Engineer: The target is a hemerythrin domain-containing protein from Halothiobacillus.

Target sequence: MQRHAILIPRSREHHRSLRLARDLQRAELDAAYGQRQIRAAADDLRRHFSEEEKTFAVWVTELPDSHTVLSLLDRMHREHRSLIAIIDVLCADAPDFEPGAGSLSRRLAYHTFGQLLAEHIAFEERSLFPALQDCCLMAVSEMPAGVRPGVRPGVRPGVRPGVRHS

Starting minibinder: MSEREEERVFRRFSRRFARILKRMAEEAEEERRREGDEEGPEERAERARRFSREGFARIMRSMEREFEAELQ

Analyst: All structures and binding effects here, however plausible, are computed rather than measured.

Engineer: Is binding enhanced by the mutant with Arg44Lys, Phe56His and Glu68Gln?

Analyst: No, it is predicted to be diminished. All three sit in the binder's second helix. Neither design has a reliable placement on the target, so contacts cannot explain the drop. The start remains our reference, the best design so far.

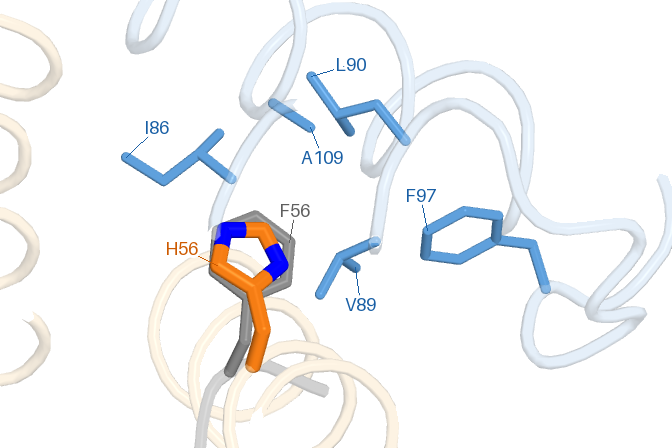
Phe56His near target Ile86, Val89 and Phe97, with the old side chain gray, the new one orange and target residues blue. In every panel, a dashed line is a polar contact in that particular model; the text counts only contacts that most of the models share.

Engineer: Explain how Glu64Ile changes binding.

Analyst: It boosts predicted binding greatly and becomes the reference. The binder now settles into a defined pose, with Ile64 on its second helix against target Phe97. A hydrophobic side chain probably suits that aromatic neighbor better than a charge that is costly to bury.

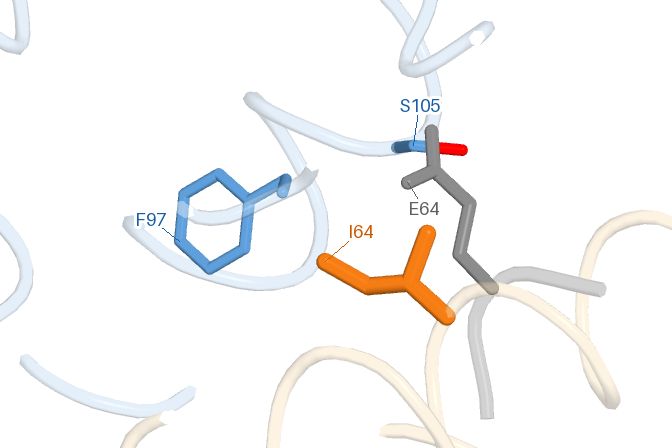
Glu64Ile near target Phe97 and Ser105, with the old binder laid onto the new pose.

Engineer: Would you expect Phe10Glu, Ala18Tyr and Ala25Val to help the binder engage?

Analyst: No, they should hinder engagement severely, and the pose becomes uncertain. In the reference's first helix, Phe10 lies against target Leu104, Arg107, Leu108 and His111, Ala18 meets target Leu116, and Ala25 grazes target Arg78 and Ser82. Buried charge or crowding could be responsible, but the mutations cannot be separated.

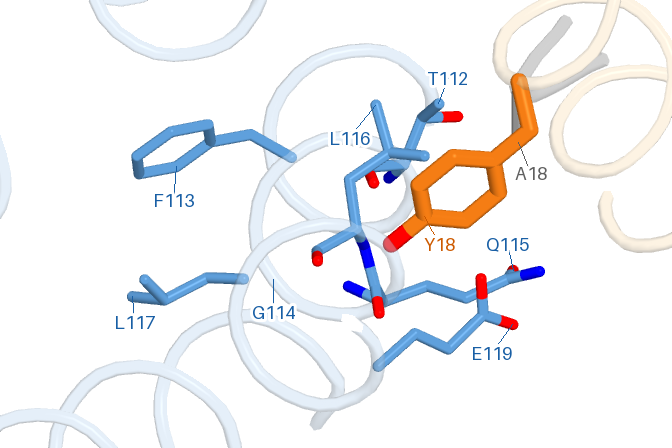
Ala18Tyr near target Gln115 and Leu116, with the mutant laid onto the earlier pose.

Engineer: Is binding enhanced by Glu29His with Arg49Glu?

Analyst: Yes, enhanced in the prediction, and both carry forward. Position 29 trades a salt bridge with target Arg81 for a hydrogen bond to target Asp74 and packing against Asp74 and Arg78. Binder Arg32 also loses a like-charge approach to Arg81. Position 49 has no stable contact either way, though neither mutation is tested alone.

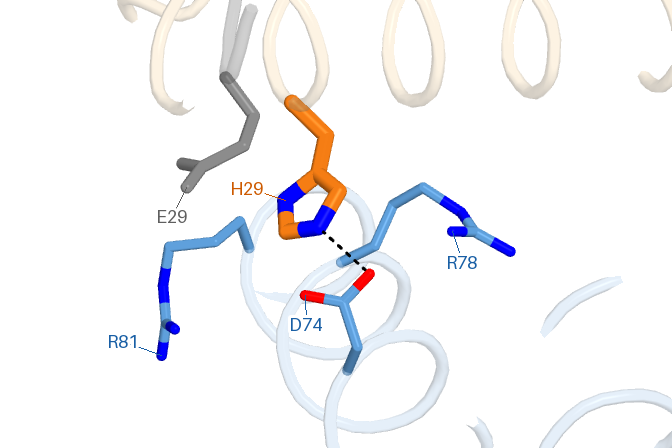
Glu29His near target Asp74, Arg78 and Arg81.

Engineer: How does Met60Leu change binding?

Analyst: It erodes predicted binding. Met60, on the second helix, reaches target Val89, Leu90 and Phe97, while leucine keeps only Phe97. The longer, flexible methionine seems to fit this hydrophobic patch better, so it stays.

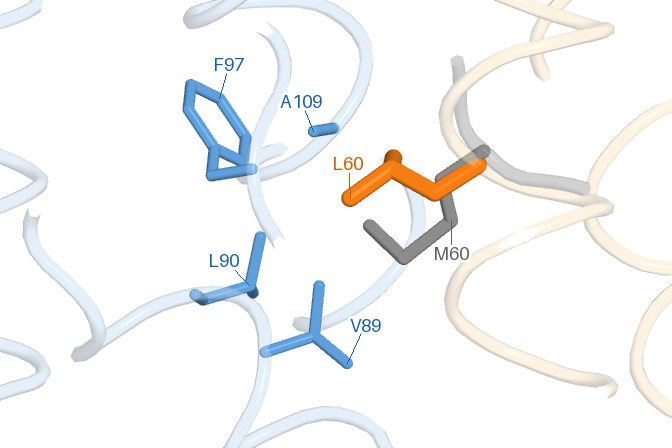
Met60Leu near target Val89, Leu90 and Phe97.

Engineer: Would you expect Lys22Gln to help?

Analyst: No, it should hinder engagement. Both side chains rest on target Leu116 from the first helix, but only lysine forms a salt bridge with target Glu119. Losing that charge pair is the likely cost, and Lys22 stays.

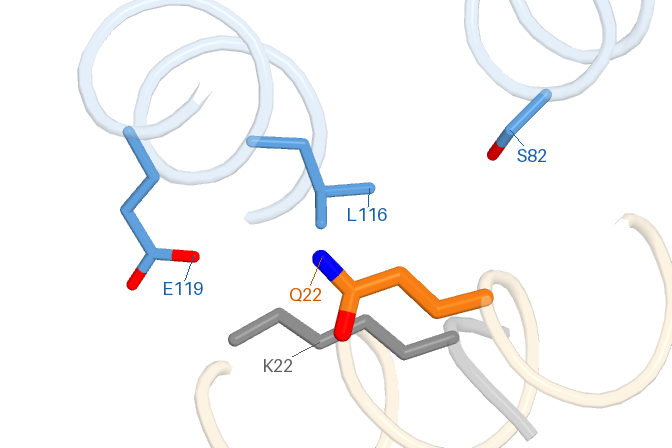
Lys22Gln near target Leu116 and Glu119.

Engineer: Is binding enhanced by Arg33Lys?

Analyst: Yes, the prediction improves, making this the reference. Arg33, on the first helix, has no lasting contact, whereas lysine forms a salt bridge with target Asp74. Both are positive, so the gain presumably comes from how the charge is positioned.

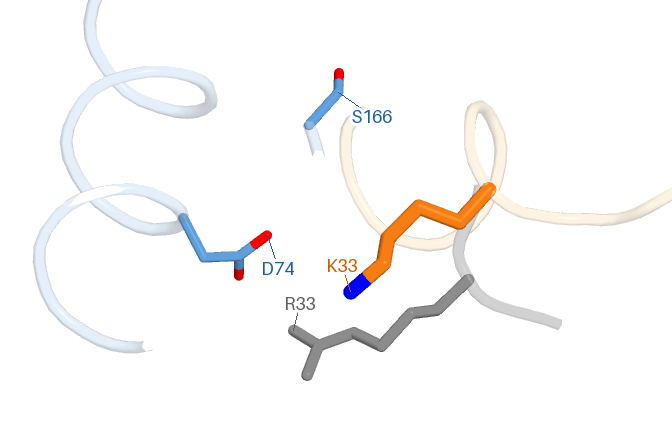
Arg33Lys near target Asp74 and Ser166.

Engineer: Explain what Ala25Leu with Glu26Arg does to binding.

Analyst: The pair erodes predicted binding sharply and leaves no dependable pose. Ala25 only brushes target Arg78 and Ser82, and Glu26 leans on Arg78. Leucine may fit poorly there, or the new arginine may repel the target's. Neither is kept.

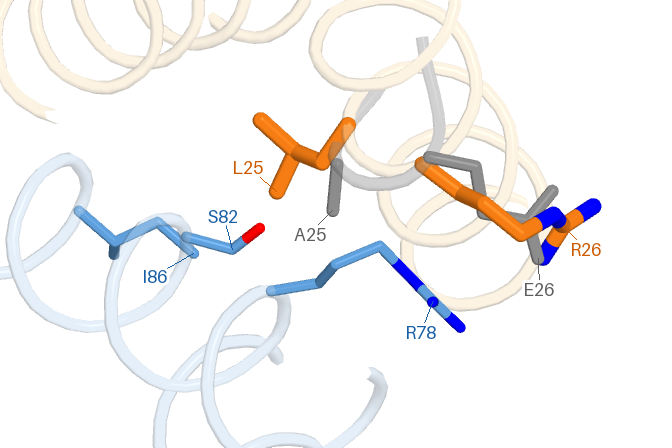
Ala25Leu and Glu26Arg near target Arg78, Ser82 and Ile86.

Engineer: Would you expect Ile64Ser to help?

Analyst: No, it should hinder engagement. Isoleucine sits against target Phe97 and Ser105, which the small, polar serine hardly reaches. This suggests that position 64 needs hydrophobic bulk, beyond simply being uncharged.

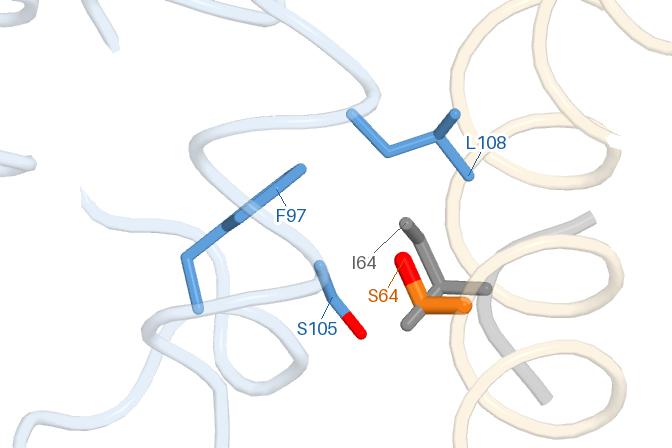
Ile64Ser near target Phe97, Ser105 and Leu108.

Engineer: Is binding enhanced by His29Tyr, Lys33Arg and Arg53Leu?

Analyst: No, it is predicted to be greatly diminished, with no reliable pose. In the reference, His29 and Lys33 both bond to target Asp74, and Arg53 lies against target Asp88. Undoing the favorable Arg33Lys probably contributes, but each mutation's share is unknown.

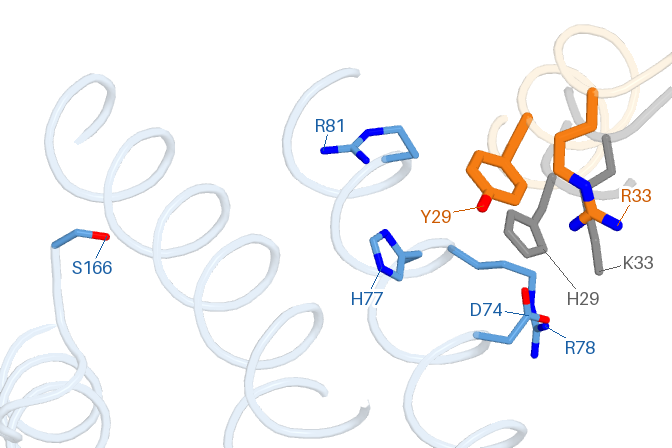
His29Tyr and Lys33Arg near target Asp74, Arg78 and Arg81.

Engineer: How do Phe10Leu and Phe67Leu together change binding?

Analyst: They erode predicted binding severely, and the pose moves. Position 10 keeps target Arg107 and Leu108 but loses Leu104 and His111. Position 67 keeps target Leu104 but loses Ser105 and Leu108. The leucines apparently cover less of this surface than the rings do, so the reference stands.

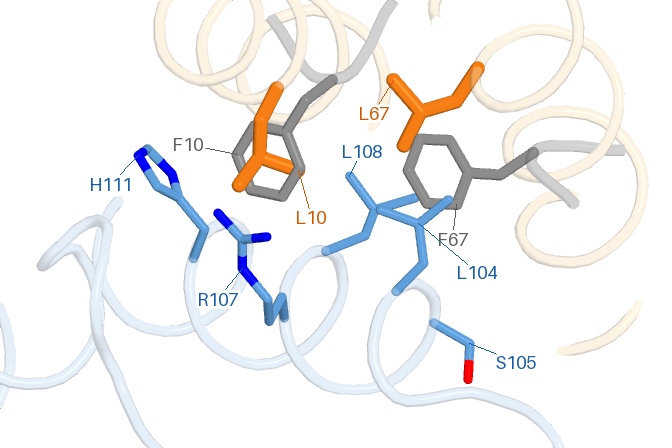
Phe10Leu and Phe67Leu near target Leu104, Arg107, Leu108 and His111.

Engineer: Would you expect Ala25Pro, His29Met and Ser52Ile to help?

Analyst: Yes, they should help, and all three join the reference. Pro25 packs against target Arg78 and Arg81, where alanine made only glancing contact. Ile52 covers target Ser82 and Ala85, where serine just grazed Ala85. Met29 gives up the hydrogen bond to target Asp74 and only skims Arg78. The pose shifts, and binder Ser14 gains hydrogen bonds to target Thr112. Fuller packing may explain the gain, but no single mutation can take the credit.

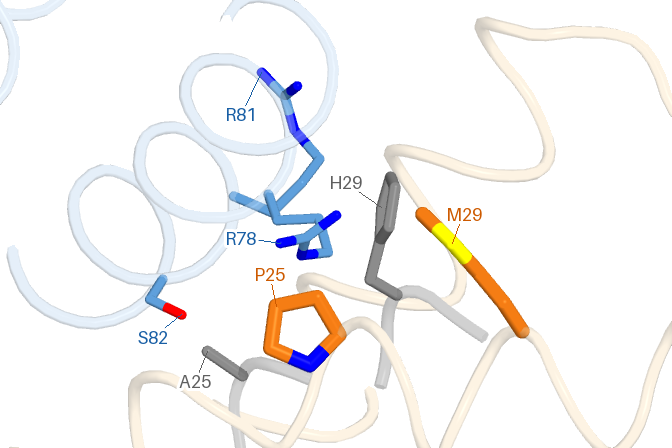
His29Met and Ala25Pro near target Arg78, Arg81 and Ser82, with the old binder laid onto the new pose.

Engineer: Is binding enhanced by Glu7Gln?

Analyst: No, it is essentially unaltered in the prediction, so Glu7 stays. Glutamine loses the salt bridge with target Arg107 and just brushes target Ala27. That bridge, near the start of the first helix, seems to contribute little.

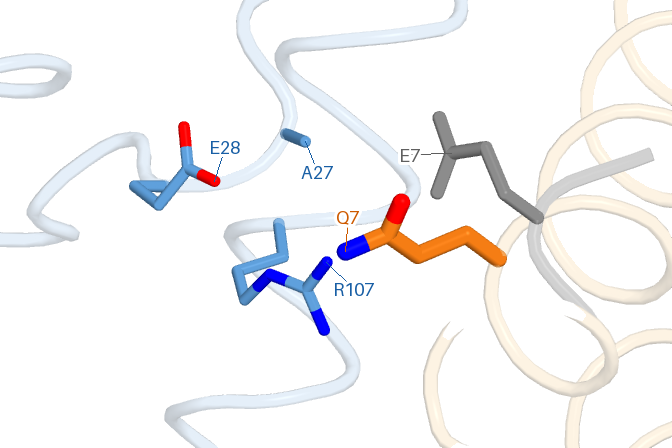
Glu7Gln near target Ala27 and Arg107.

Engineer: Explain how Arg11Met with Ile64Tyr changes binding.

Analyst: They erode predicted binding heavily. Methionine replaces a hydrogen bond to target His111 with packing alone. Ile64 now nestles against target Leu104, Ser105 and Leu108, while tyrosine meets Ala101 and Ser105 and misses both leucines. The ring may be the wrong shape, though either mutation could be responsible.

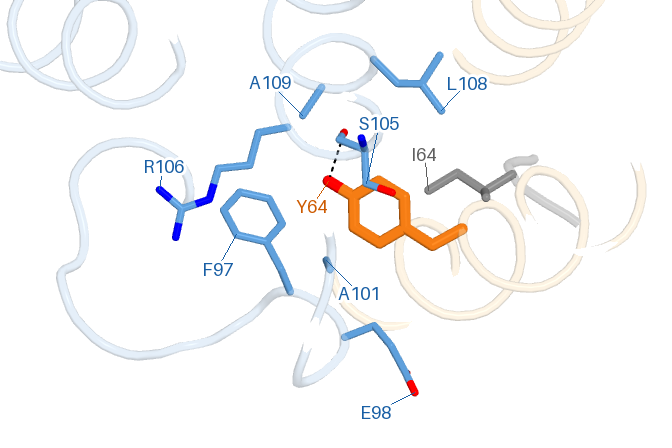
Ile64Tyr near target Ala101, Ser105 and Leu108.

Engineer: Would you expect Arg11Glu, Arg53Ala and Ile64Ser to help?

Analyst: No, they should hinder engagement severely. Glu11 loses hold of target His111. Ala53 gives up a salt bridge with target Asp88 and most of the packing on Ala85 and Val89. Ser64 barely reaches target Ser105. Ile64Ser is unfavorable alone in an earlier reference, so it likely explains part of the loss.

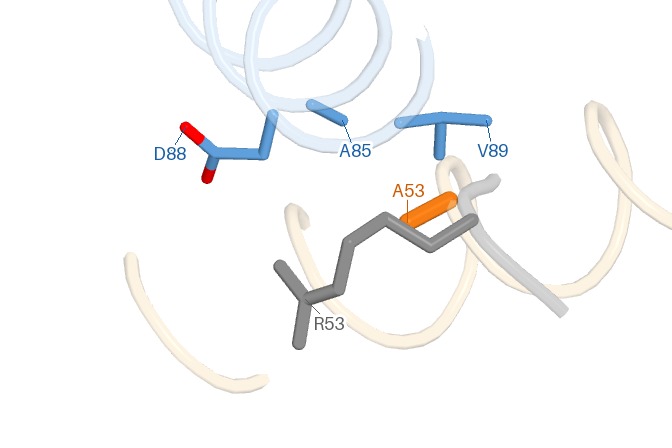
Arg53Ala near target Ala85, Asp88 and Val89.

Engineer: Is binding enhanced by Ser14Ala?

Analyst: No, predicted binding is about the same, and Ser14 stays. Alanine still touches target His111 but loses the hydrogen bonds to His111 and Thr112. Those bonds may do little more than repay the cost of taking the hydroxyl out of water.

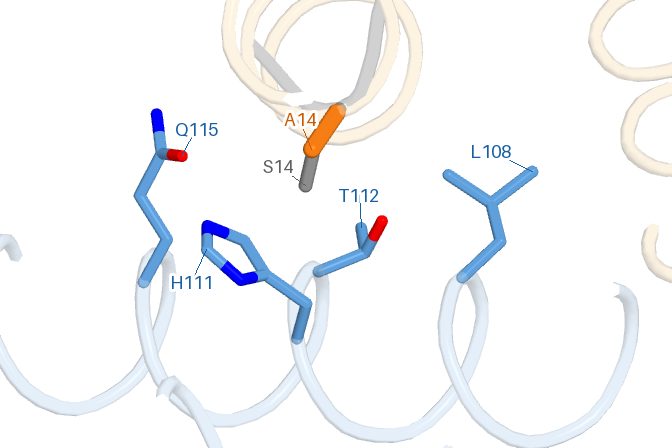
Ser14Ala near target His111 and Thr112.

Engineer: What does Ala57Lys do to binding?

Analyst: It erodes predicted binding and is dropped. Ala57, on the second helix, has no steady contact, while lysine reaches target Val89 and Asp96. Elsewhere, binder Leu21, Pro25 and Glu49 lose packing on target Ile86, Arg81 and Ala85, respectively. The longer side chain may disturb the wider fit.

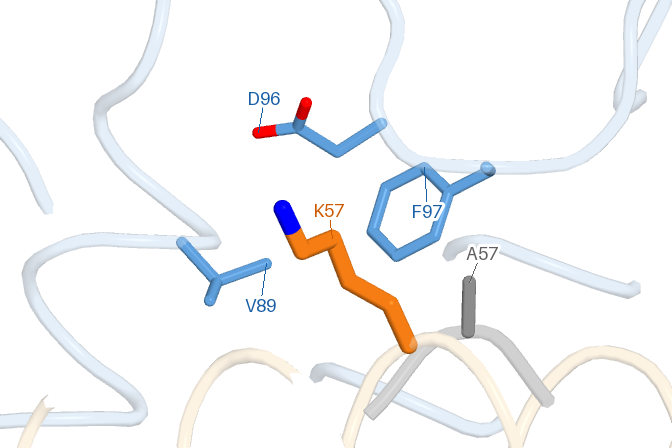
Ala57Lys near target Val89, Asp96 and Phe97.

Engineer: Would you expect Phe67Leu alone to help?

Analyst: No, predicted engagement seems unaffected, so Phe67 stays. Either side chain rests on target Leu104 near the end of the second helix. That points toward Phe10Leu as the costlier half of the earlier pair, although the pose has changed since then.

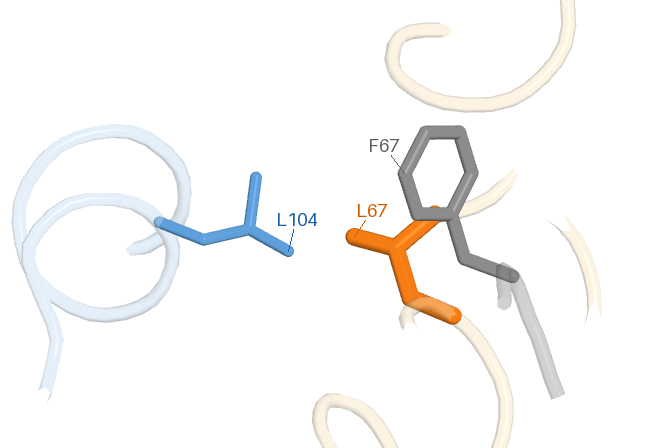
Phe67Leu near target Leu104.

Engineer: Is binding enhanced by Phe13Ile?

Analyst: No, the prediction is essentially unaltered, and Phe13 stays. This first-helix residue has no consistent target contact, and isoleucine only grazes target Leu108, so there seems little to gain or lose.

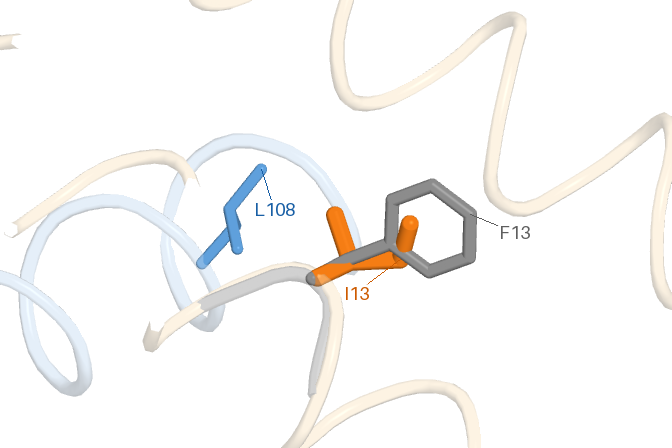
Phe13Ile near target Leu108.

Engineer: Which design is best overall?

Analyst: The reference carrying Ala25Pro, Glu29Met, Arg33Lys, Arg49Glu, Ser52Ile and Glu64Ile relative to the start. It is predicted to bind far better, with a confidently modelled interface.

Final sequence: MSEREEERVFRRFSRRFARILKRMPEEAMEERKREGDEEGPEERAERAERFIREGFARIMRSMIREFEAELQ

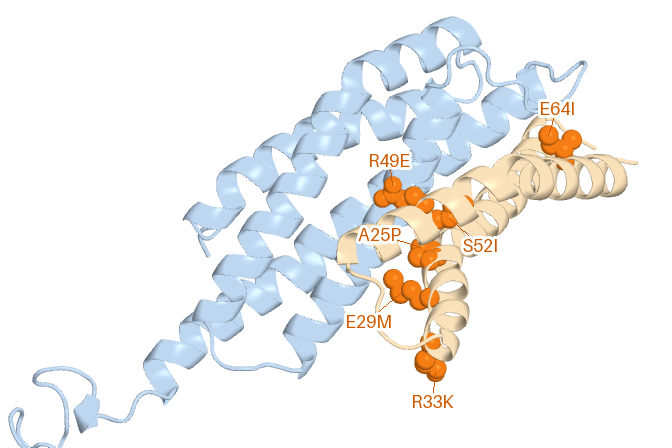
The final complex, with the target pale blue, the binder pale orange and side chains that differ from the start as orange spheres.

Engineer: What does this target want from a binder?

Analyst: The predictions favor two helices laying hydrophobic side chains across its surface. The clearest case is isoleucine at binder position 64, against target Leu104, Ser105 and Leu108. Binder Phe10 covers the same leucines, and flexible Met60 and aromatic Phe56 meet target Phe97. Binder Ala18 and Leu21 rest on target Leu116, while Pro25 and Ile52 pack around target Arg78, Arg81, Ser82 and Ala85.

Among charges, the predictions favor binder Lys22 opposite target Glu119. Lys33 is favored over arginine too, though its bridge to target Asp74 is absent from the final pose. Binder Glu26, Glu49 and Arg53 pair with target Arg78, Arg81 and Asp88, respectively, but their individual worth is untested. Binder positions 7, 13, 14 and 67 tolerate the conservative changes tried.

The predictions argue against glutamate or serine at binder position 64, leucine at 60, glutamine at 22 and lysine at 57. Replacing Phe10 or putting tyrosine at 64 also looks risky, though that evidence comes only from combined mutations.